The starting design was an 89-residue minibinder with no well-defined position on its target, a VapC family toxin from a type II toxin-antitoxin system of a Bacillota bacterium. All structures and all shifts in binding described here were computed, and none was checked by experiment.

The target sequence was: MVAVKVIDANIILRFLTNDLPEQANQAASLLQKLEEGMERAWLPDLFLTDIIWVLEGYYQQPRTQIREWITTILSLPGLEFSNKEIALTALDLYVENKIDWSDAFTASQMLAGGIKEIISFDQHFDRVKGVTRIEP

The binder began as: QNWNIPYLAVRALIRSFDNPELKELAERIKDLLEERKESKSKSKKIDKEIKKALKKLQKAFEKDKKPSKKARDRFELFARQLKRFLKDN

Backbone model:
């Protein structure tokens, strides 16, 4: 039985961007072990948020590319995440409905949990079918 | 030009295939990607071989009438990632 470890956002960022090749190779070796089931790594929700924010803001990646990369990461058998299906739905909202990641993830959690109403001034939630925005 | 991404994707794809012919064709692409990483001087020749192998895999995949949803999703993702990697050479 393999003990689970936390995987930091910078490991995944190094792997995806390959901007420091030696560290990117080290990250790739770990992710290969996750793919093979030889390691277990937990990716916290907040670290995924950090990854997406850095990829979009600093690395200027289009949302469609971010979705493809994160989908690949989430497919790793040894990578553990709170709810991969919620994240996959959130990626679609992020790309198709052009909603910021944090809002998209929240909306996805709402849909999965049957929570229909959000108290918010942010009109972006009006873009999510199944979510009703109300103002205080 | 990040080889790690299509490489990781093809490994995931191989795991999702039940059909041994599809597995073997995808394994060929995996081996070519490994060779590509190690041989910078032959990169254009290896990329041509990868393109041929991808077409062969795609044809075989289309003939397989009942791939699982997981295998189909992984194949489509892999193909996009590999094509993007090859386009920039």
């Amino acid at each position: 039985m393999v003990a689970v470890k936390v995987i930091d956002a910078n490991i995944i960022l190094r792997f995806l961007t390959n901007d420091l090749p030696e560290q990117a190779n080290q990250a790739a070796s770990l992710l290969q072990k996750l793919e093979e089931g030889m390691e277990r790594a937990w990716l916290p929700d907040l670290f995924l948020t950090d990854i997406i924010w850095v990829l979009e803001g600093y690395y200027q990646q289009p949302r469609t590319q971010i979705r493809e990369w994160i989908t690949t990461i989430l497919s790793l058998p040894g990578l553990e995440f709170s709810n991969k299906e919620i994240a996959l739905t959130a990626l679609d909202l992020y790309v198709e409905n052009k909603i910021d990641w944090s809002d998209a993830f929240t909306a996805s959690q709402m849909l999965a949990g049957g929570i229909k109403e959000i108290i918010s001034f942010d009109q972006h939630f009006d873009r999510v079918k199944g979510v009703t925005r109300i103002e205080p | 030009q990040n080889w790690n991404i299509p490489y990781l994707a093809v490994r995931a794809l191989i795991r999702s295939f039940d059909n041994p012919e599809l597995k073997e064709l995808a394994e060929r692409i995996k081996d070519l990607l490994e060779e590509r990483k190690e041989s910078k001087s032959k990169s254009k020749k290896i990329d041509k071989e990868i393109k041929k192998a991808l077409k062969k895999l795609q044809k075989a995949f289309e003939k397989d009438k009942k791939p699982s949803k997981k295998a189909r999703d992984r194949f489509e993702l892999f193909a996009r990632q590999l094509k993007r990697f090859l386009k920039d050479n």

Each variant was built on the best design so far, the baseline, and compared with it. The first carried R11L in the binder's helix 1, where the arginine had no contacts that could be trusted. It was predicted to bind much more tightly and became the baseline. L11 rested against target Q32, suggesting that a compact nonpolar side chain helped the helix settle where a long, charged one had not.

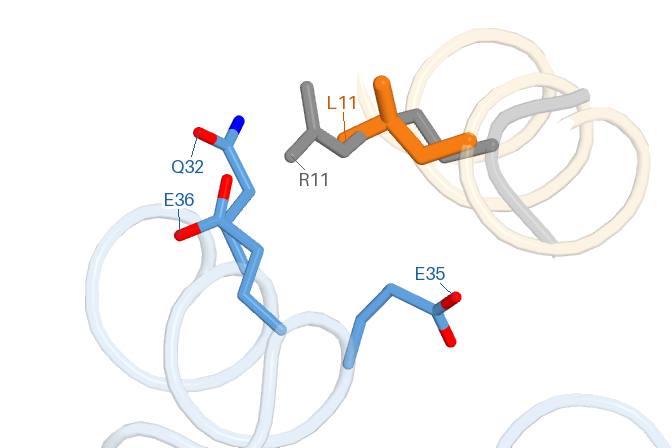
R11L is shown with target Q32, E35 and E36, with the old side chain in gray, the new one in orange and target residues in blue. Each close-up shows one of several predicted models, with close polar atoms joined by dashes; the text counts only contacts that most of the models share.

In helix 4, L77F and R80K changed a leucine lying against target E68 and T71 and an arginine salt-bridged to E68. The pair ranked far lower and was dropped. The binder no longer had a reliable placement. An oversized ring or a disturbed salt bridge could have been responsible.

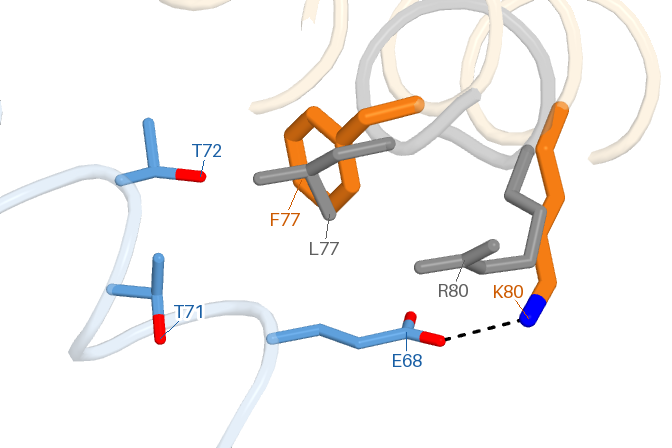
L77F and R80K are shown with target E68, T71 and T72.

The next variant combined E76R, at a glutamate with no stable partner, and L77A, at that same leucine on target E68 and T71. It was predicted to be strongly beneficial, and both edits were kept. R76 formed a salt bridge with target E68 and lay against R67 despite their shared charge, while A77 retained the leucine's partners. Elsewhere, binder K69 paired with target D92, and binder R15 hydrogen-bonded to the backbone of target S75. The charge reversal, the reduced bulk or both may have improved the fit.

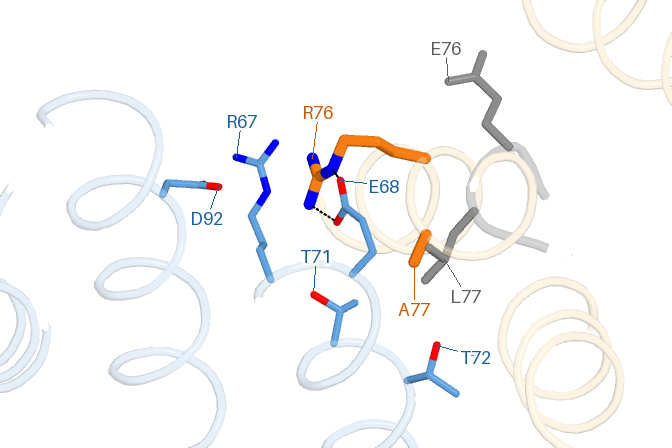
E76R and L77A appear beside target R67, E68, T71, T72 and D92.

I5V shortened a helix 1 isoleucine nestled among target F15, L16 and W69. This variant was predicted to bind more weakly, so isoleucine stayed. Valine reached only F15, suggesting that this hydrophobic patch needed the extra carbon to fill it.

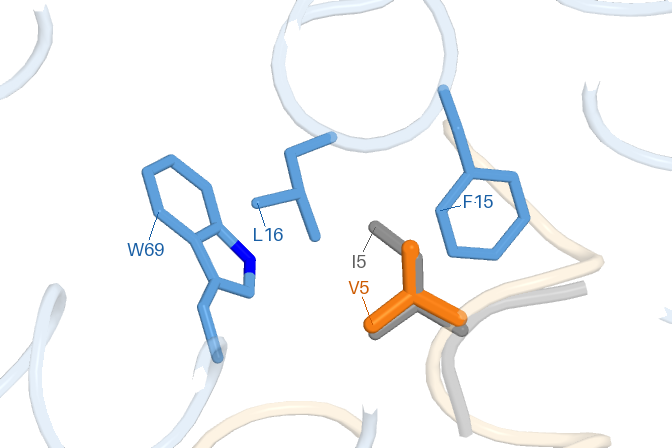
I5V is shown with target F15, L16 and W69.

A9Y replaced a helix 1 alanine that just grazed target T72. It was predicted to be very harmful and was discarded. With tyrosine the binder could not be placed with confidence, perhaps because the ring needed more room than the interface offered.

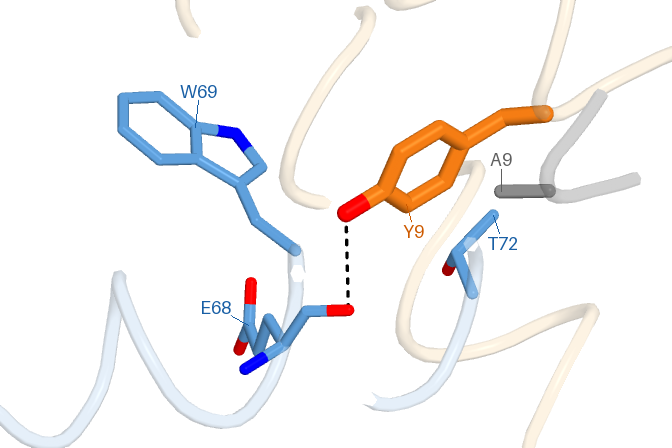
A9Y appears beside target E68, W69 and T72.

Q1S and R80S came together. The terminal glutamine had brushed target N18, while the arginine by now hydrogen-bonded to target T64 and Q65 and leaned on E68. The variant ranked higher and became the baseline. S1 had no lasting contact, S80 still touched target E68, and binder Q81 gained packing against E68 too. A smaller residue at position 80 may have let helix 4 seat better despite the lost hydrogen bonds, though neither edit was tested alone.

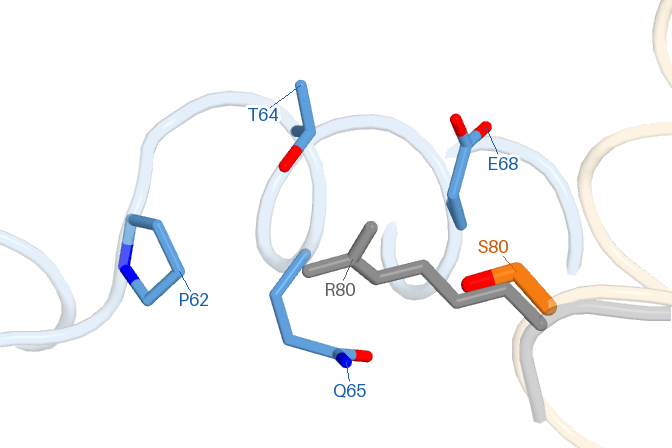
R80S is shown with target P62, T64, Q65 and E68.

R76Y and S80N altered two binder residues on target E68: the salt-bridging arginine, which also touched target R67, and the new serine. Binding was predicted to be much weaker, and the baseline stood. N80 hydrogen-bonded to E68, but Y76 found no stable partner, and binder Q81 came away from target W69. The new hydrogen bond probably could not offset the lost charge pair and packing.

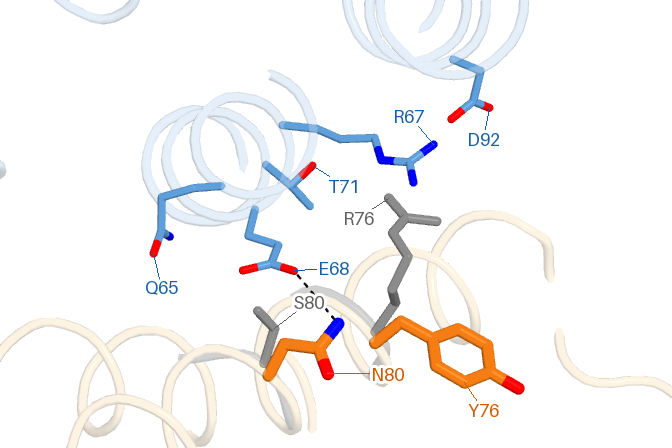
R76Y and S80N appear with target Q65, R67, E68, T71 and D92.

L11I and K70R were conservative edits to a leucine now resting on target E35 and a helix 4 lysine with no regular contact. Together they were predicted to be neutral and were not adopted. I11 kept the contact with E35, and R70 made a salt bridge with target E85. That bridge brought no evident gain, possibly because surface charges are already well satisfied by water.

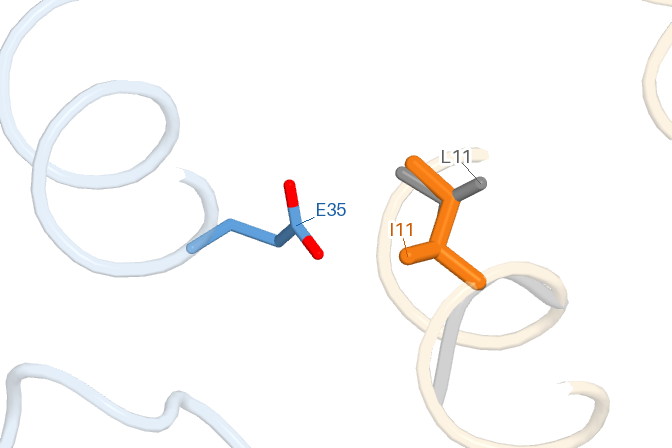
L11I is shown beside target E35.

L8W was paired with R84H. The helix 1 leucine had sat among target F15, L31, E35 and L76, and the helix 4 arginine had hydrogen-bonded to target Q61 and touched Q65. The combination was predicted to be deleterious and was set aside. W8 kept the leucine's partners and added a hydrogen bond to target Q32, but H84 disengaged, and binder N2, N4 and I5 each lost contact with a partner. Either crowding by tryptophan or histidine's shorter reach could explain the result.

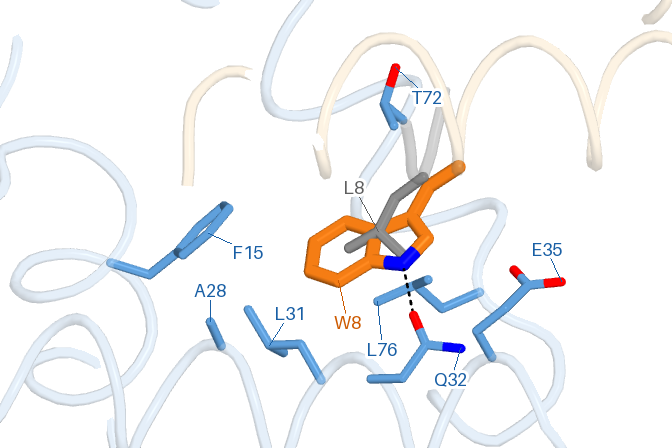
L8W appears among target F15, A28, L31, Q32, E35, T72 and L76.

R74N replaced a helix 4 arginine that lay against target S75. The edit was predicted to be harmless but offered no advantage, so it was not kept. Asparagine only skimmed target T71 and S75, implying that the arginine's packing had contributed little.

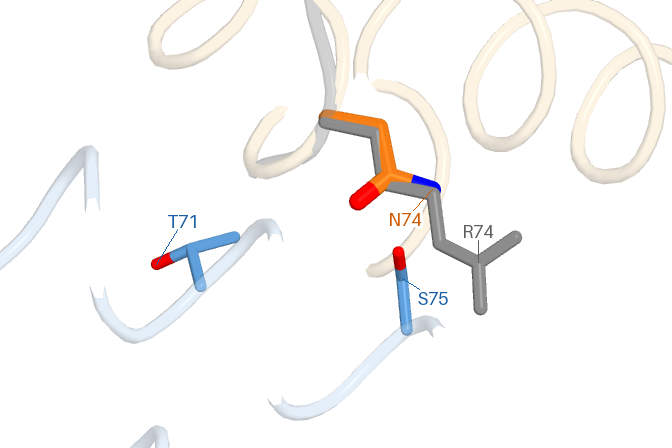
R74N is shown with target T71 and S75.

L8I and R76K revisited the leucine on target F15, L31, E35 and L76 and the arginine on target R67 and E68. The variant ranked far below the baseline and was rejected. I8 gained target Q32 but lost E35 and L76, and K76 held no steady contact despite its positive charge. Side-chain shape therefore seemed to matter, although the cost could not be divided between the edits.

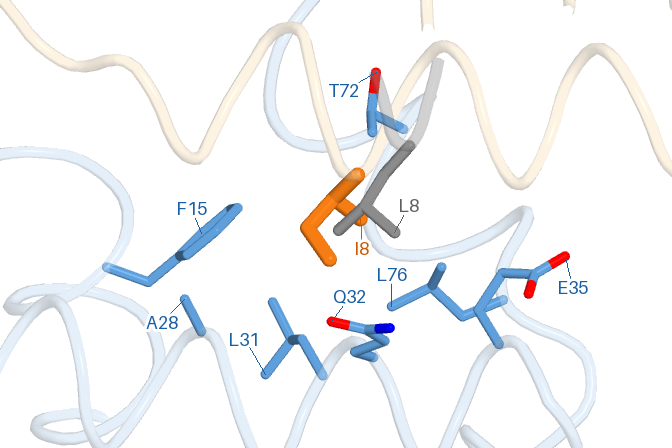
L8I appears among target F15, A28, L31, Q32, E35, T72 and L76.

K69H and K70T removed adjacent helix 4 lysines, the first salt-bridged to target D92 and the second without a fixed partner. The predicted effect was neutral, and the baseline kept both lysines. H69 lost the bridge and T70 lightly touched target E85, so the link to D92 appeared dispensable.

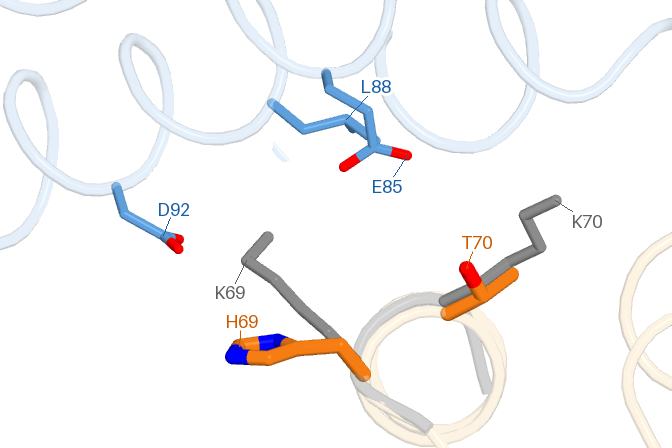
K69H and K70T are shown with target E85, L88 and D92.

Q81Y changed a helix 4 glutamine that packed against target E68 and W69 and hydrogen-bonded to T72. It was predicted to be strongly deleterious and went no further. Tyrosine touched target Q65 and E68 but gave up W69 and T72. Because this edit stood alone, it pointed to glutamine's slim shape and polar tip as a good match for that spot.

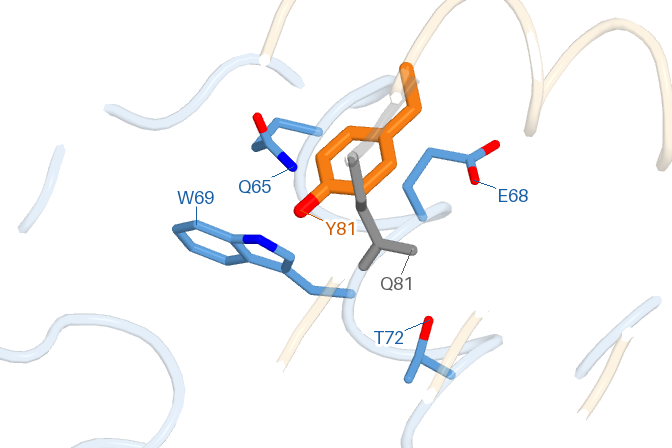
Q81Y appears beside target Q65, E68, W69 and T72.

Q81L changed the same glutamine, this time alongside R76Y at the arginine on target R67 and E68. This variant was predicted to bind far more weakly, and neither edit was retained. Y76 again lacked a stable contact, and L81 touched only target E68. Leucine's side chain cannot hydrogen-bond to target T72, so the loss of polar interactions at both positions was a plausible cause.

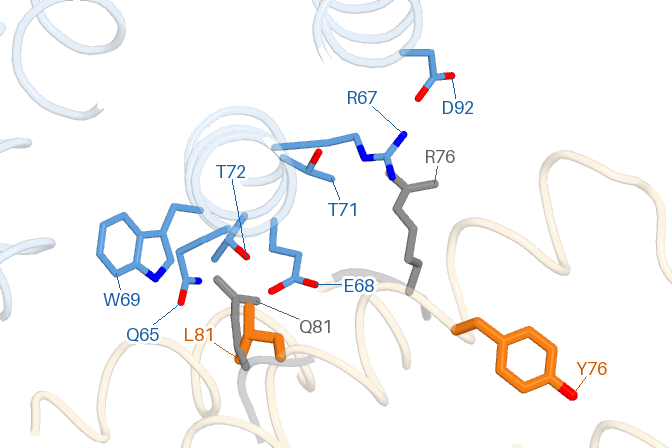
Q81L and R76Y are shown with target Q65, R67, E68, W69, T71, T72 and D92.

Back in helix 1, A9M put a flexible side chain in place of the alanine that grazed target T72. It ranked much lower, and alanine stayed. Methionine packed against T72, but binder L8 lost target E35 and binder K69 lost target D92, while new contacts formed near the binder's N-terminus. The added bulk may have shifted the whole binder.

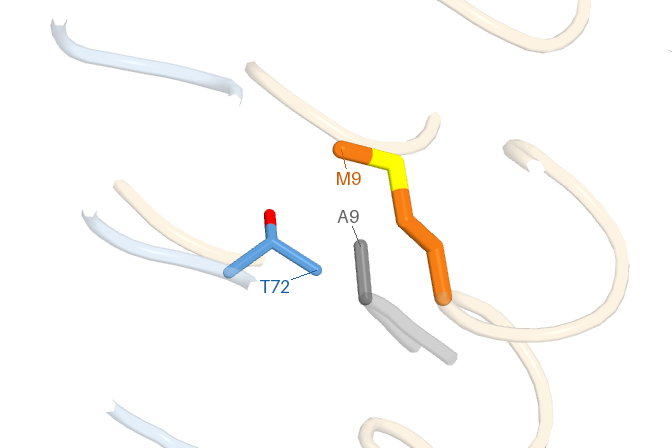
A9M appears beside target T72.

A12Q and D73R changed a helix 1 alanine in faint contact with target S75 and a helix 4 aspartate close to the likewise negative target D92. The variant ranked about level with the baseline and did not replace it. Q12 hydrogen-bonded to target E35 and the T72 backbone, while R73 bridged to target E85 and D92 and touched L88. Losses may have cancelled these gains, since binder R15 and R74 let go of target S75 and binder K69 left D92.

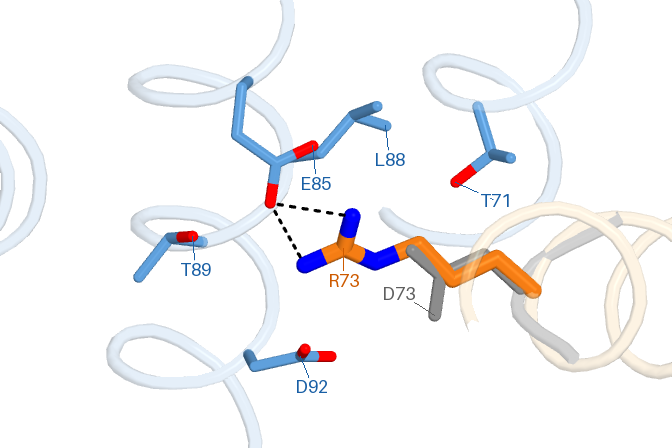
D73R is shown with target T71, E85, L88, T89 and D92.

A9Y was then tried on the current baseline, where the alanine still only brushed target T72. It was predicted to be highly deleterious and was not carried forward. This time tyrosine had a defined position, hydrogen-bonding to target T72 and the E68 backbone, but binder L8, R15 and K69 lost their respective contacts with target E35, S75 and D92. As with methionine, a large residue here seemed to gain local contact at the expense of the overall fit.

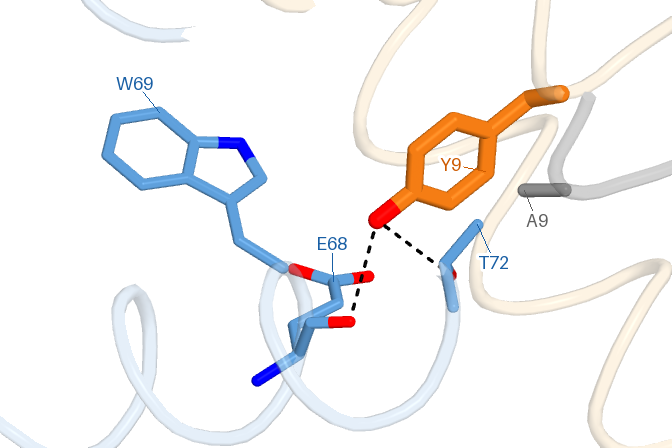
A9Y appears with target E68, W69 and T72.

The best design overall carried Q1S, R11L, E76R, L77A and R80S. It had a confidently modelled interface and was predicted to bind much more tightly than the starting design.

Its sequence was: SNWNIPYLAVLALIRSFDNPELKELAERIKDLLEERKESKSKSKKIDKEIKKALKKLQKAFEKDKKPSKKARDRFRAFASQLKRFLKDN

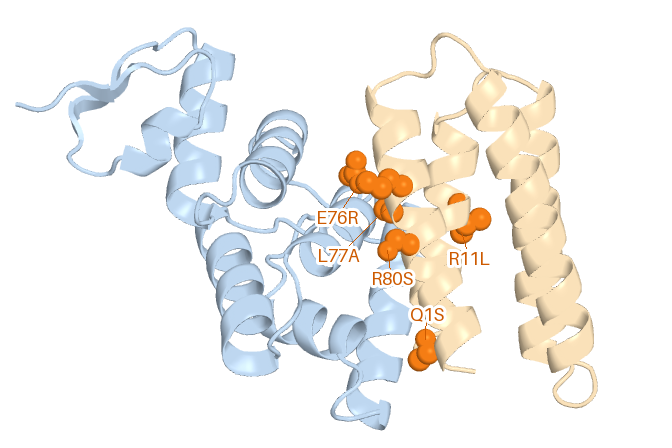
The whole complex is shown with the target in pale blue, the binder in pale orange and the side chains that differ from the start as orange spheres.

For this target, the predictions favored an interface carried by helices 1 and 4. On helix 1, they preferred binder I5 and L8 covering the hydrophobic patch of target F15, L16, L31, W69 and L76. Position 11 did well with an aliphatic residue, leucine or apparently isoleucine, and position 9 did best as a small alanine next to target T72.

On helix 4, they favored glutamine at position 81, reaching target W69 and T72. They also favored arginine at 76 pairing with target E68, small residues at 77 and 80, and perhaps arginine at 84 reaching target Q61, although those preferences all came from paired edits. Binder positions 69, 70, 73 and 74 tolerated change, and extra salt bridges toward target E85 and D92 brought no net predicted gain. The predictions argued against shortening binder I5, enlarging A9, or trading away the polar contacts of R76 and Q81.